Side-chain swaps in a minibinder against a putative phage metallopeptidase

The starting design is a helical minibinder of 72 residues, modelled against a putative phage metallopeptidase domain-containing protein from the Patescibacteria group. All structures and outcomes described here are computed predictions, not experimental measurements.

Target sequence: MDFEKAPDVQKLIDDVLSVLHFPHIDKNRVIAFRSHGSVARARARIWSMPRIWQLALSIKAHYVIEVISHYFDNQTVEEQTKTIIHELMHIPKSFSGALVPHKGSGGRHQVHHSLVSKLYREYTRGKNGDQGPLSYIKKLVLAKHAGQKGKR

Starting binder sequence: SEEAKMYDLLDEAFDADDDDELREVAKNLVKVYFGFDEDFDIEEEDEEVKEFLESYADDFLKVLRKAKKASQ

Predicted complex (target, then binder):
Amino acid sequence: MDFEKAPDVQKLIDDVLSVLHFPHIDKNRVIAFRSHGSVARARARIWSMPRIWQLALSIKAHYVIEVISHYFDNQTVEEQTKTIIHELMHIPKSFSGALVPHKGSGGRHQVHHSLVSKLYREYTRGKNGDQGPLSYIKKLVLAKHAGQKGKR
Amino acid sequence: SEEAKMYDLLDEAFDADDDDELREVAKNLVKVYFGFDEDFDIEEEDEEVKEFLESYADDFLKVLRKAKKASQ
């Protein structure tokens, strides 16, 4: 089983982070790898960095996103992008090197899938020069102020 | 419509008496923005979904706070 840096996946991660709202993520500390010959039945996975290793090596927290060549490379660009969005959601707001805890339940995975799909749509909108959610809300606020002619 | 719901929520934001009420409006704006229905409860979701939606709500709240301050 071999690991190699994945510059193509790194560009995709950097692109997603440039468009979508993940303010807690330092892109320079999220590293893309590709694995070959893995027995894992996954498209990708994210690797934590335990605090003790951060101290031992005198480095800040980092995350590794590993794409599993056999499954990931056969996906469409849309599916690959959704996979990356999904992995980024595991990174906690603290950016501590830990991962957001999982709950193993079938019933609520539909909301998670729906959210990733909505984020992908937001990503495609941003790539096309459309405004993101903060700009959208700011516009609505401005429009409401412009429409307030002594309502109070 | 989605836009009508957004404007109703903005009315609630400007009428809010404290920051806790404003935070609830921000959460509701997030629900409408992502197309969740009225009975969707962010607090009952998996931690990944909850933390993500709360991050959006925190950013929307910052916008609402700034807008209320500017209107004073």

The binder's first helix lies along a target helix carrying I137, L140, V141 and K144. Its second helix places Y33 and F34 against the target stretch from L115 to R125. Its third helix runs from target H90, V100 and H112, past H21, to P133, L134 and I137. Each mutant is made from the incumbent, the best design so far, and compared with it. Swaps always refer to binder positions.

The first mutant swaps A to E at position 70 and is predicted to be neutral. Neither side chain holds a steady contact with the target from this site late in the third helix, so the new charge has no evident partner.

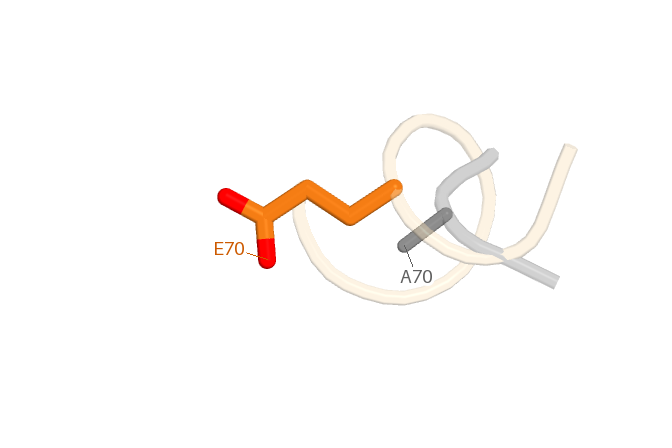
A to E at position 70, with no target residue near enough to draw; close-ups show old side chains in gray, new ones in orange and target residues in blue. Here and below, any dashes link polar atoms that lie close in one sampled model; the description keeps to bonds found in a majority of the models.

Combining Y to K at position 7, E to K at position 51 and V to N at position 63 gives a poorer predicted binder. No reliable pose emerges. The original residues touch target L140 and K144, K93, and K138, respectively. Two swaps thus bring positive charge toward target lysines and the third makes a nonpolar contact polar, but their effects cannot be separated.

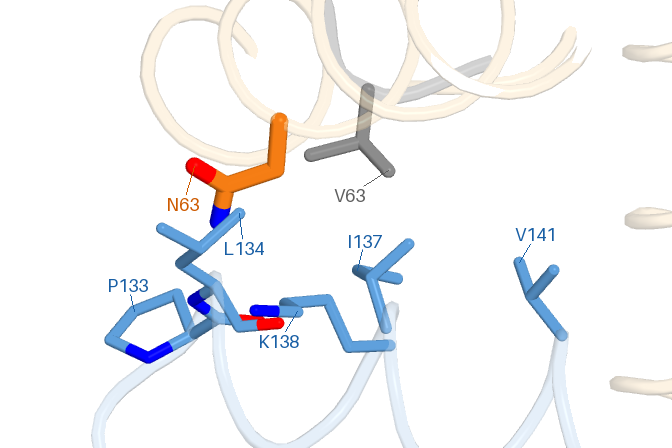
V to N at position 63, with target P133, L134, I137, K138 and V141.

V to A at position 49 is neutral in the prediction. The valine, in the third helix, rests against target H112 and L115, whereas alanine only grazes M89 and L115. Binder E48 gains contact with H112, which may offset the lost bulk.

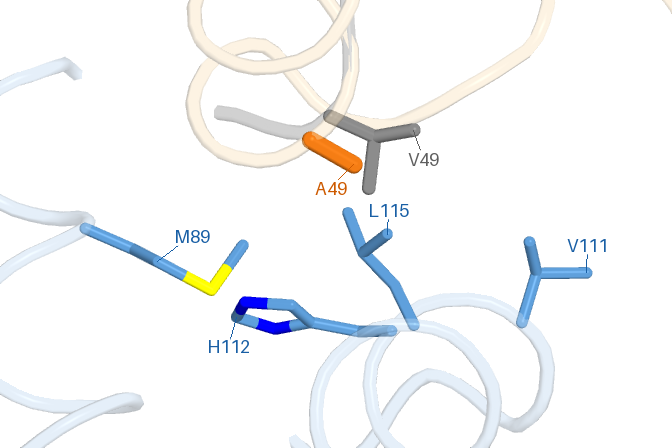
V to A at position 49, with target M89, V111, H112 and L115.

Swapping E to W at position 51 also leaves predicted binding about the same. Tryptophan keeps the contact with target K93 and reaches H24, while binder D11 and F34 lose packing against target K144 and L115. The site accepts a large ring without a net gain.

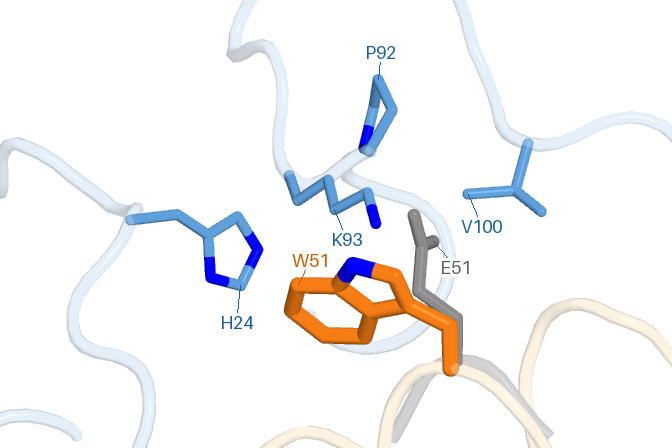
E to W at position 51, with target H24, P92, K93 and V100.

E to N at position 45 is predicted to be neutral. This loop glutamate forms a salt bridge with target R108 and leans on V111, and the shorter, uncharged asparagine only brushes them. The bridge appears dispensable, as is common for charge pairs exposed to water.

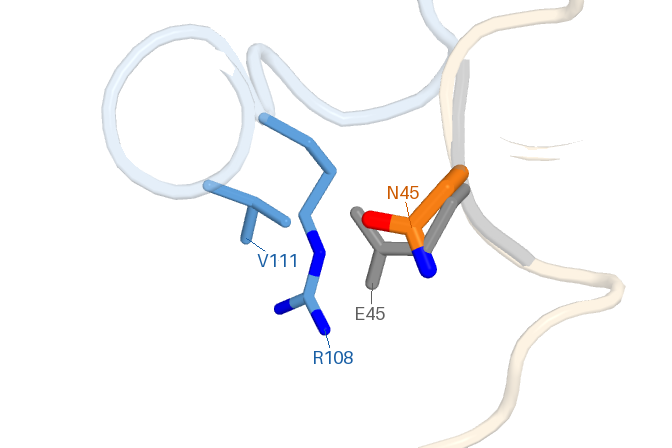
E to N at position 45, with target R108 and V111.

With F to L at position 60, the mutant is neither a better nor a poorer predicted binder. The phenylalanine, in the third helix, covers a nonpolar patch of target P133, L134 and I137. Leucine gives up P133 but keeps the other two, which seems to suffice here.

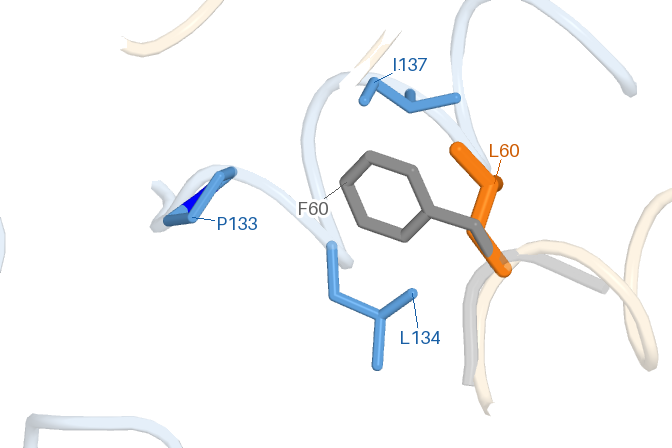
F to L at position 60, with target P133, L134 and I137.

M to I at position 6, D to E at position 59 and V to I at position 63 are together predicted to be neutral. Binder I6 meets target I137 and L140 as methionine does. E59 stays against target H21 and L134 but lacks the aspartate's hydrogen bond to H21, while I63 adds target L134 to its contact with K138. These conservative swaps may each matter little, or may cancel.

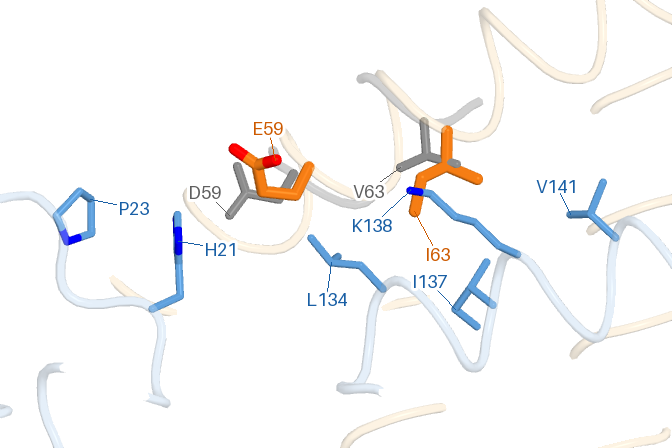
D to E at position 59 and V to I at position 63, with target H21, P23, L134, I137, K138 and V141.

S to R at position 71 makes no appreciable difference to predicted binding. At the binder's tail, serine skims target H145 and arginine skims Q148. Neither engages firmly, and the starting design remains the incumbent.

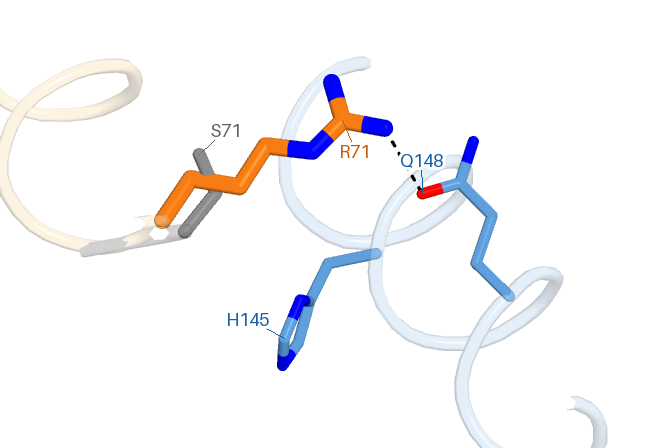
S to R at position 71, with target H145 and Q148.

L to I at position 10 is predicted to be beneficial. In the first helix, leucine touches target L140, V141 and K144, while isoleucine touches only L140 and V141. Binder A67 also loses contact with V141. Branching nearer the backbone may fit the nonpolar pair more closely, but the contacts alone do not explain the gain. This mutant becomes the incumbent.

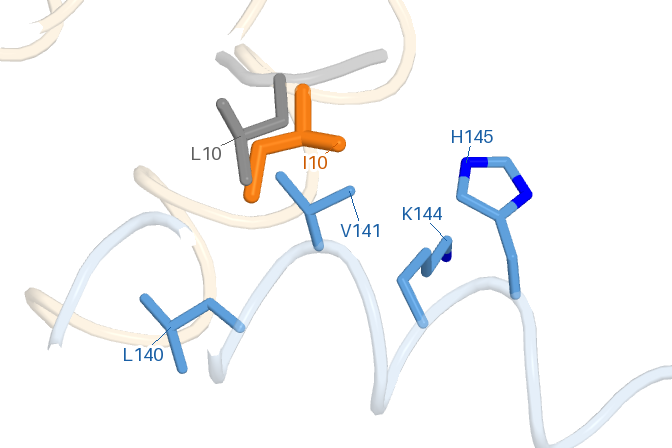
L to I at position 10, with target L140, V141, K144 and H145.

Y to F at position 33 yields a poorer predicted binder. The ring still lies against target E122, P133 and Y136, but removing the hydroxyl removes the hydrogen bonds to E122 and R125. New contacts elsewhere, including binder F36 with target L115, do not compensate. The likely lesson is that this partly polar site needs a hydrogen-bonding group as well as a ring.

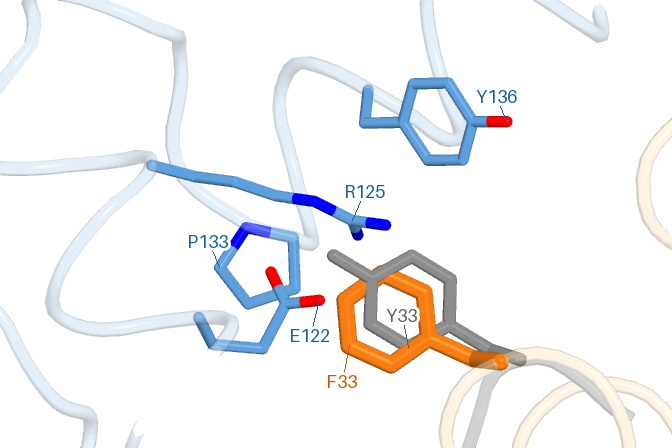
Y to F at position 33, with target E122, R125, P133 and Y136.

The mutant carrying F to W at position 14, Y to D at position 33 and E to Y at position 48 is predicted to be strongly deleterious. Its placement on the target is too uncertain to read contacts from. In the incumbent, F14 touches target H145 and E48 touches target V100. Aspartate at 33 removes the ring and could put a negative charge near target E122, though the enlarged side chains at 14 and 48 may also contribute.

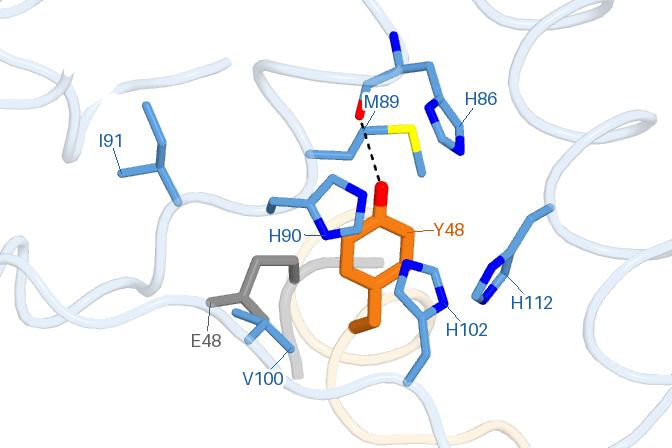
E to Y at position 48, with target H86, M89, H90, I91, V100, H102 and H112.

F to Y at position 60 is deleterious in the prediction. No dependable pose is found, so the new contacts are unknown. The added hydroxyl plausibly suits the nonpolar patch of target P133, L134 and I137 poorly, since burying it without a partner costs its hydrogen bonds to water.

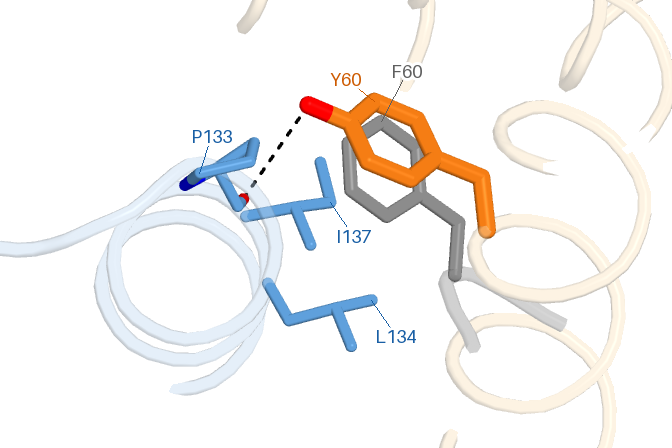
F to Y at position 60, with target P133, L134 and I137.

Y to L at position 7 produces a better predicted binder. Leucine meets the same target residues as tyrosine, L140 and K144, and a compact aliphatic group may fit better against the leucine and the lysine's hydrocarbon stem. Farther away, binder E51 gains contact with target V100 and binder E54 forms a salt bridge with K93. The new incumbent carries L7 and I10.

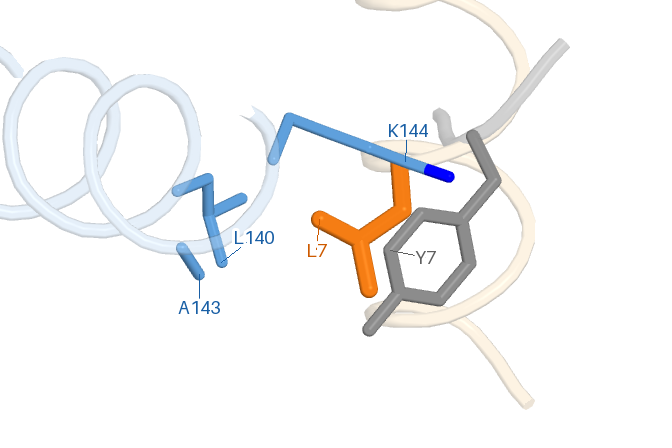
Y to L at position 7, with target L140, A143 and K144.

Together, E to K at position 3, F to Y at position 60 and V to M at position 63 give a much poorer predicted binder. The model settles on no trustworthy arrangement. In the incumbent, E3 touches target L140, F60 covers its nonpolar patch, and V63 touches target I137 and K138. Tyrosine at 60 is a reasonable suspect because it is unfavorable alone, but the other swaps are not tested singly.

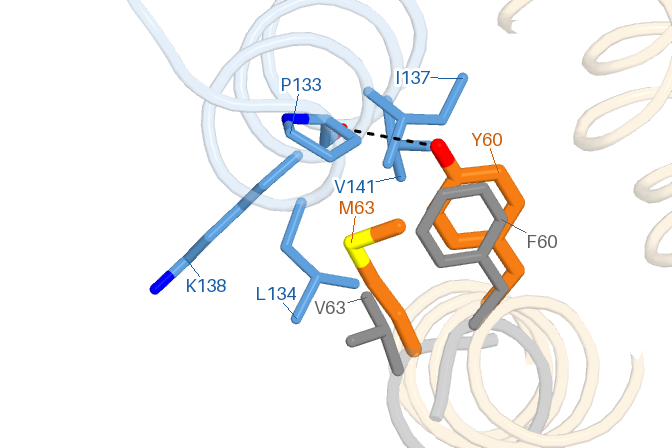
F to Y at position 60 and V to M at position 63, with target P133, L134, I137, K138 and V141.

L to Q at position 7 is predicted to be strongly deleterious. Glutamine retains contact with target K144 and adds a hydrogen bond to it, but loses L140, which both tyrosine and leucine reach. Nonpolar contact with L140 thus seems worth much more than a hydrogen bond to a flexible lysine.

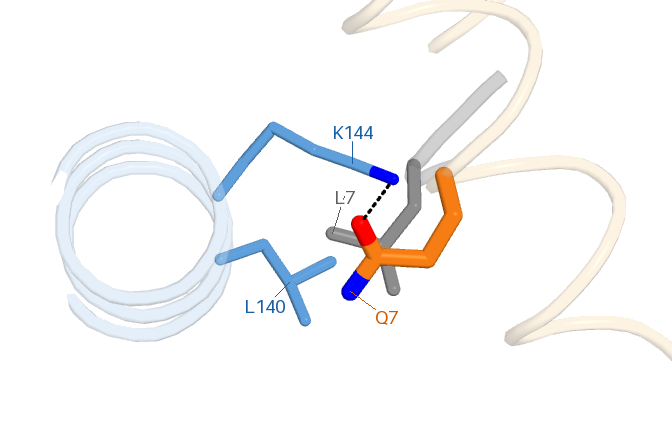
L to Q at position 7, with target L140 and K144.

The combination of E to D at position 47, E to Q at position 51 and A to E at position 70 is predicted to be neutral. The shortened D47 largely withdraws from target V100. Q51 keeps the glutamate's hydrogen bond to the backbone of target K93, adds one to the backbone of I91, and trades V100 for P92. E70 only grazes target H145, and binder E54 loses its salt bridge. Gains and losses may balance, and none of these swaps is retained at this step.

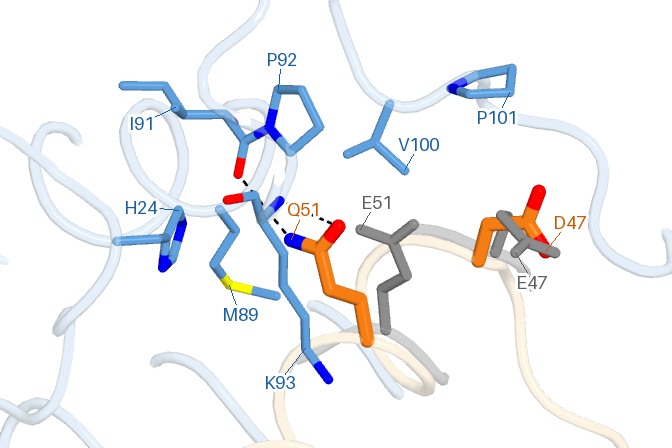
E to Q at position 51 and E to D at position 47, with target H24, M89, I91, P92, K93, V100 and P101.

F to M at position 60 makes a much poorer predicted binder. Methionine keeps target L134 and I137 and loses P133, but so does the tolerated leucine, so that loss is not a sufficient explanation. Binder F34 and L53 also lose contact with target L115. A flexible, unbranched chain may seat the third helix less firmly, although leucine was tested in an earlier incumbent, which limits the comparison.

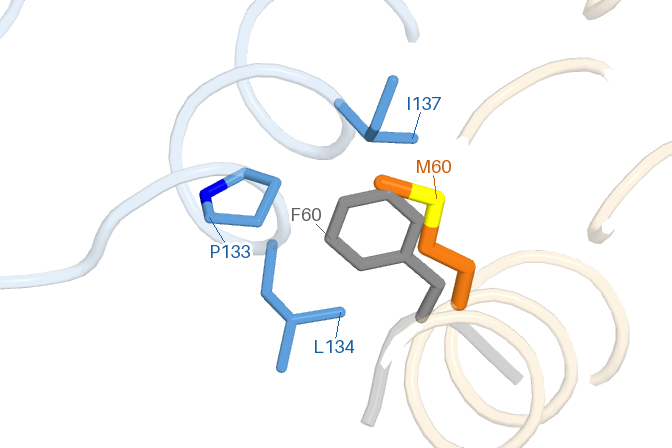
F to M at position 60, with target P133, L134 and I137.

E to Q at position 51, F to V at position 52 and A to E at position 70 are jointly predicted to be strongly beneficial. Q51 again hydrogen bonds to the backbone of target I91 and K93, and E70 has no lasting contact. V52 keeps target M89, L115 and L119 while releasing F22. Nearby, binder S55 gains a backbone hydrogen bond to target H21, Y56 reaches target L119, and V63 reaches target L134, which D59 leaves. The smaller valine may let the third helix settle more closely. The neutral result for Q51 and E70 alongside D47 points toward V52, but no mutant isolates it. All three swaps enter the incumbent.

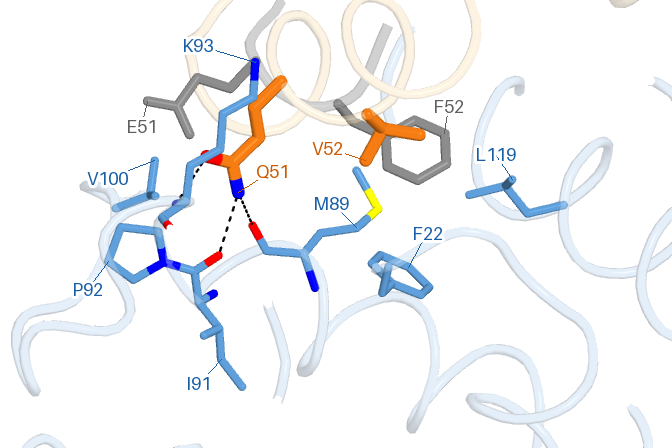
E to Q at position 51 and F to V at position 52, with target F22, M89, I91, P92, K93, V100 and L119.

This last mutant is the best design overall and a far better predicted binder than the start, with a confidently modelled interface. It differs from the start by L7, I10, Q51, V52 and E70.

Final binder sequence: SEEAKMLDLIDEAFDADDDDELREVAKNLVKVYFGFDEDFDIEEEDEEVKQVLESYADDFLKVLRKAKKESQ

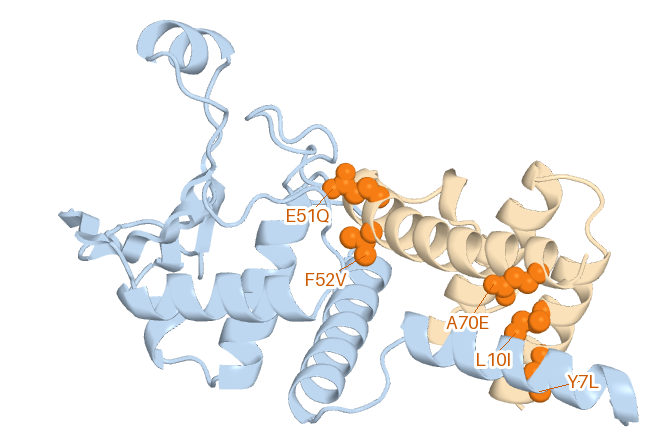
The final complex, with the target in pale blue, the binder in pale orange and side chains that differ from the start as orange spheres.

Against this target, the predictions favor aliphatic side chains facing L140, V141 and the stem of K144, best supplied here by leucine at binder position 7 and isoleucine at 10. They favor tyrosine at 33, with its ring against target P133 and Y136 and its hydroxyl bonded to E122. At 60 they favor phenylalanine on the patch around target P133 and I137, with leucine tolerated in the starting design. Valine at 52, against target M89, L115 and L119, is favored as part of a combination with glutamine at 51, which bonds to the target backbone. Binder E48, Y56 and D59 hydrogen bond to target histidines in the final model, though their individual worth is untested.

The predictions disfavor glutamine at 7, loss of the hydroxyl at 33, and tyrosine or methionine at 60. The single swaps at 45, 49, 70 and 71 change little. Overall, they favor matching each side chain's shape and polarity to its patch of the target over simply adding bulk or hydrogen bonds.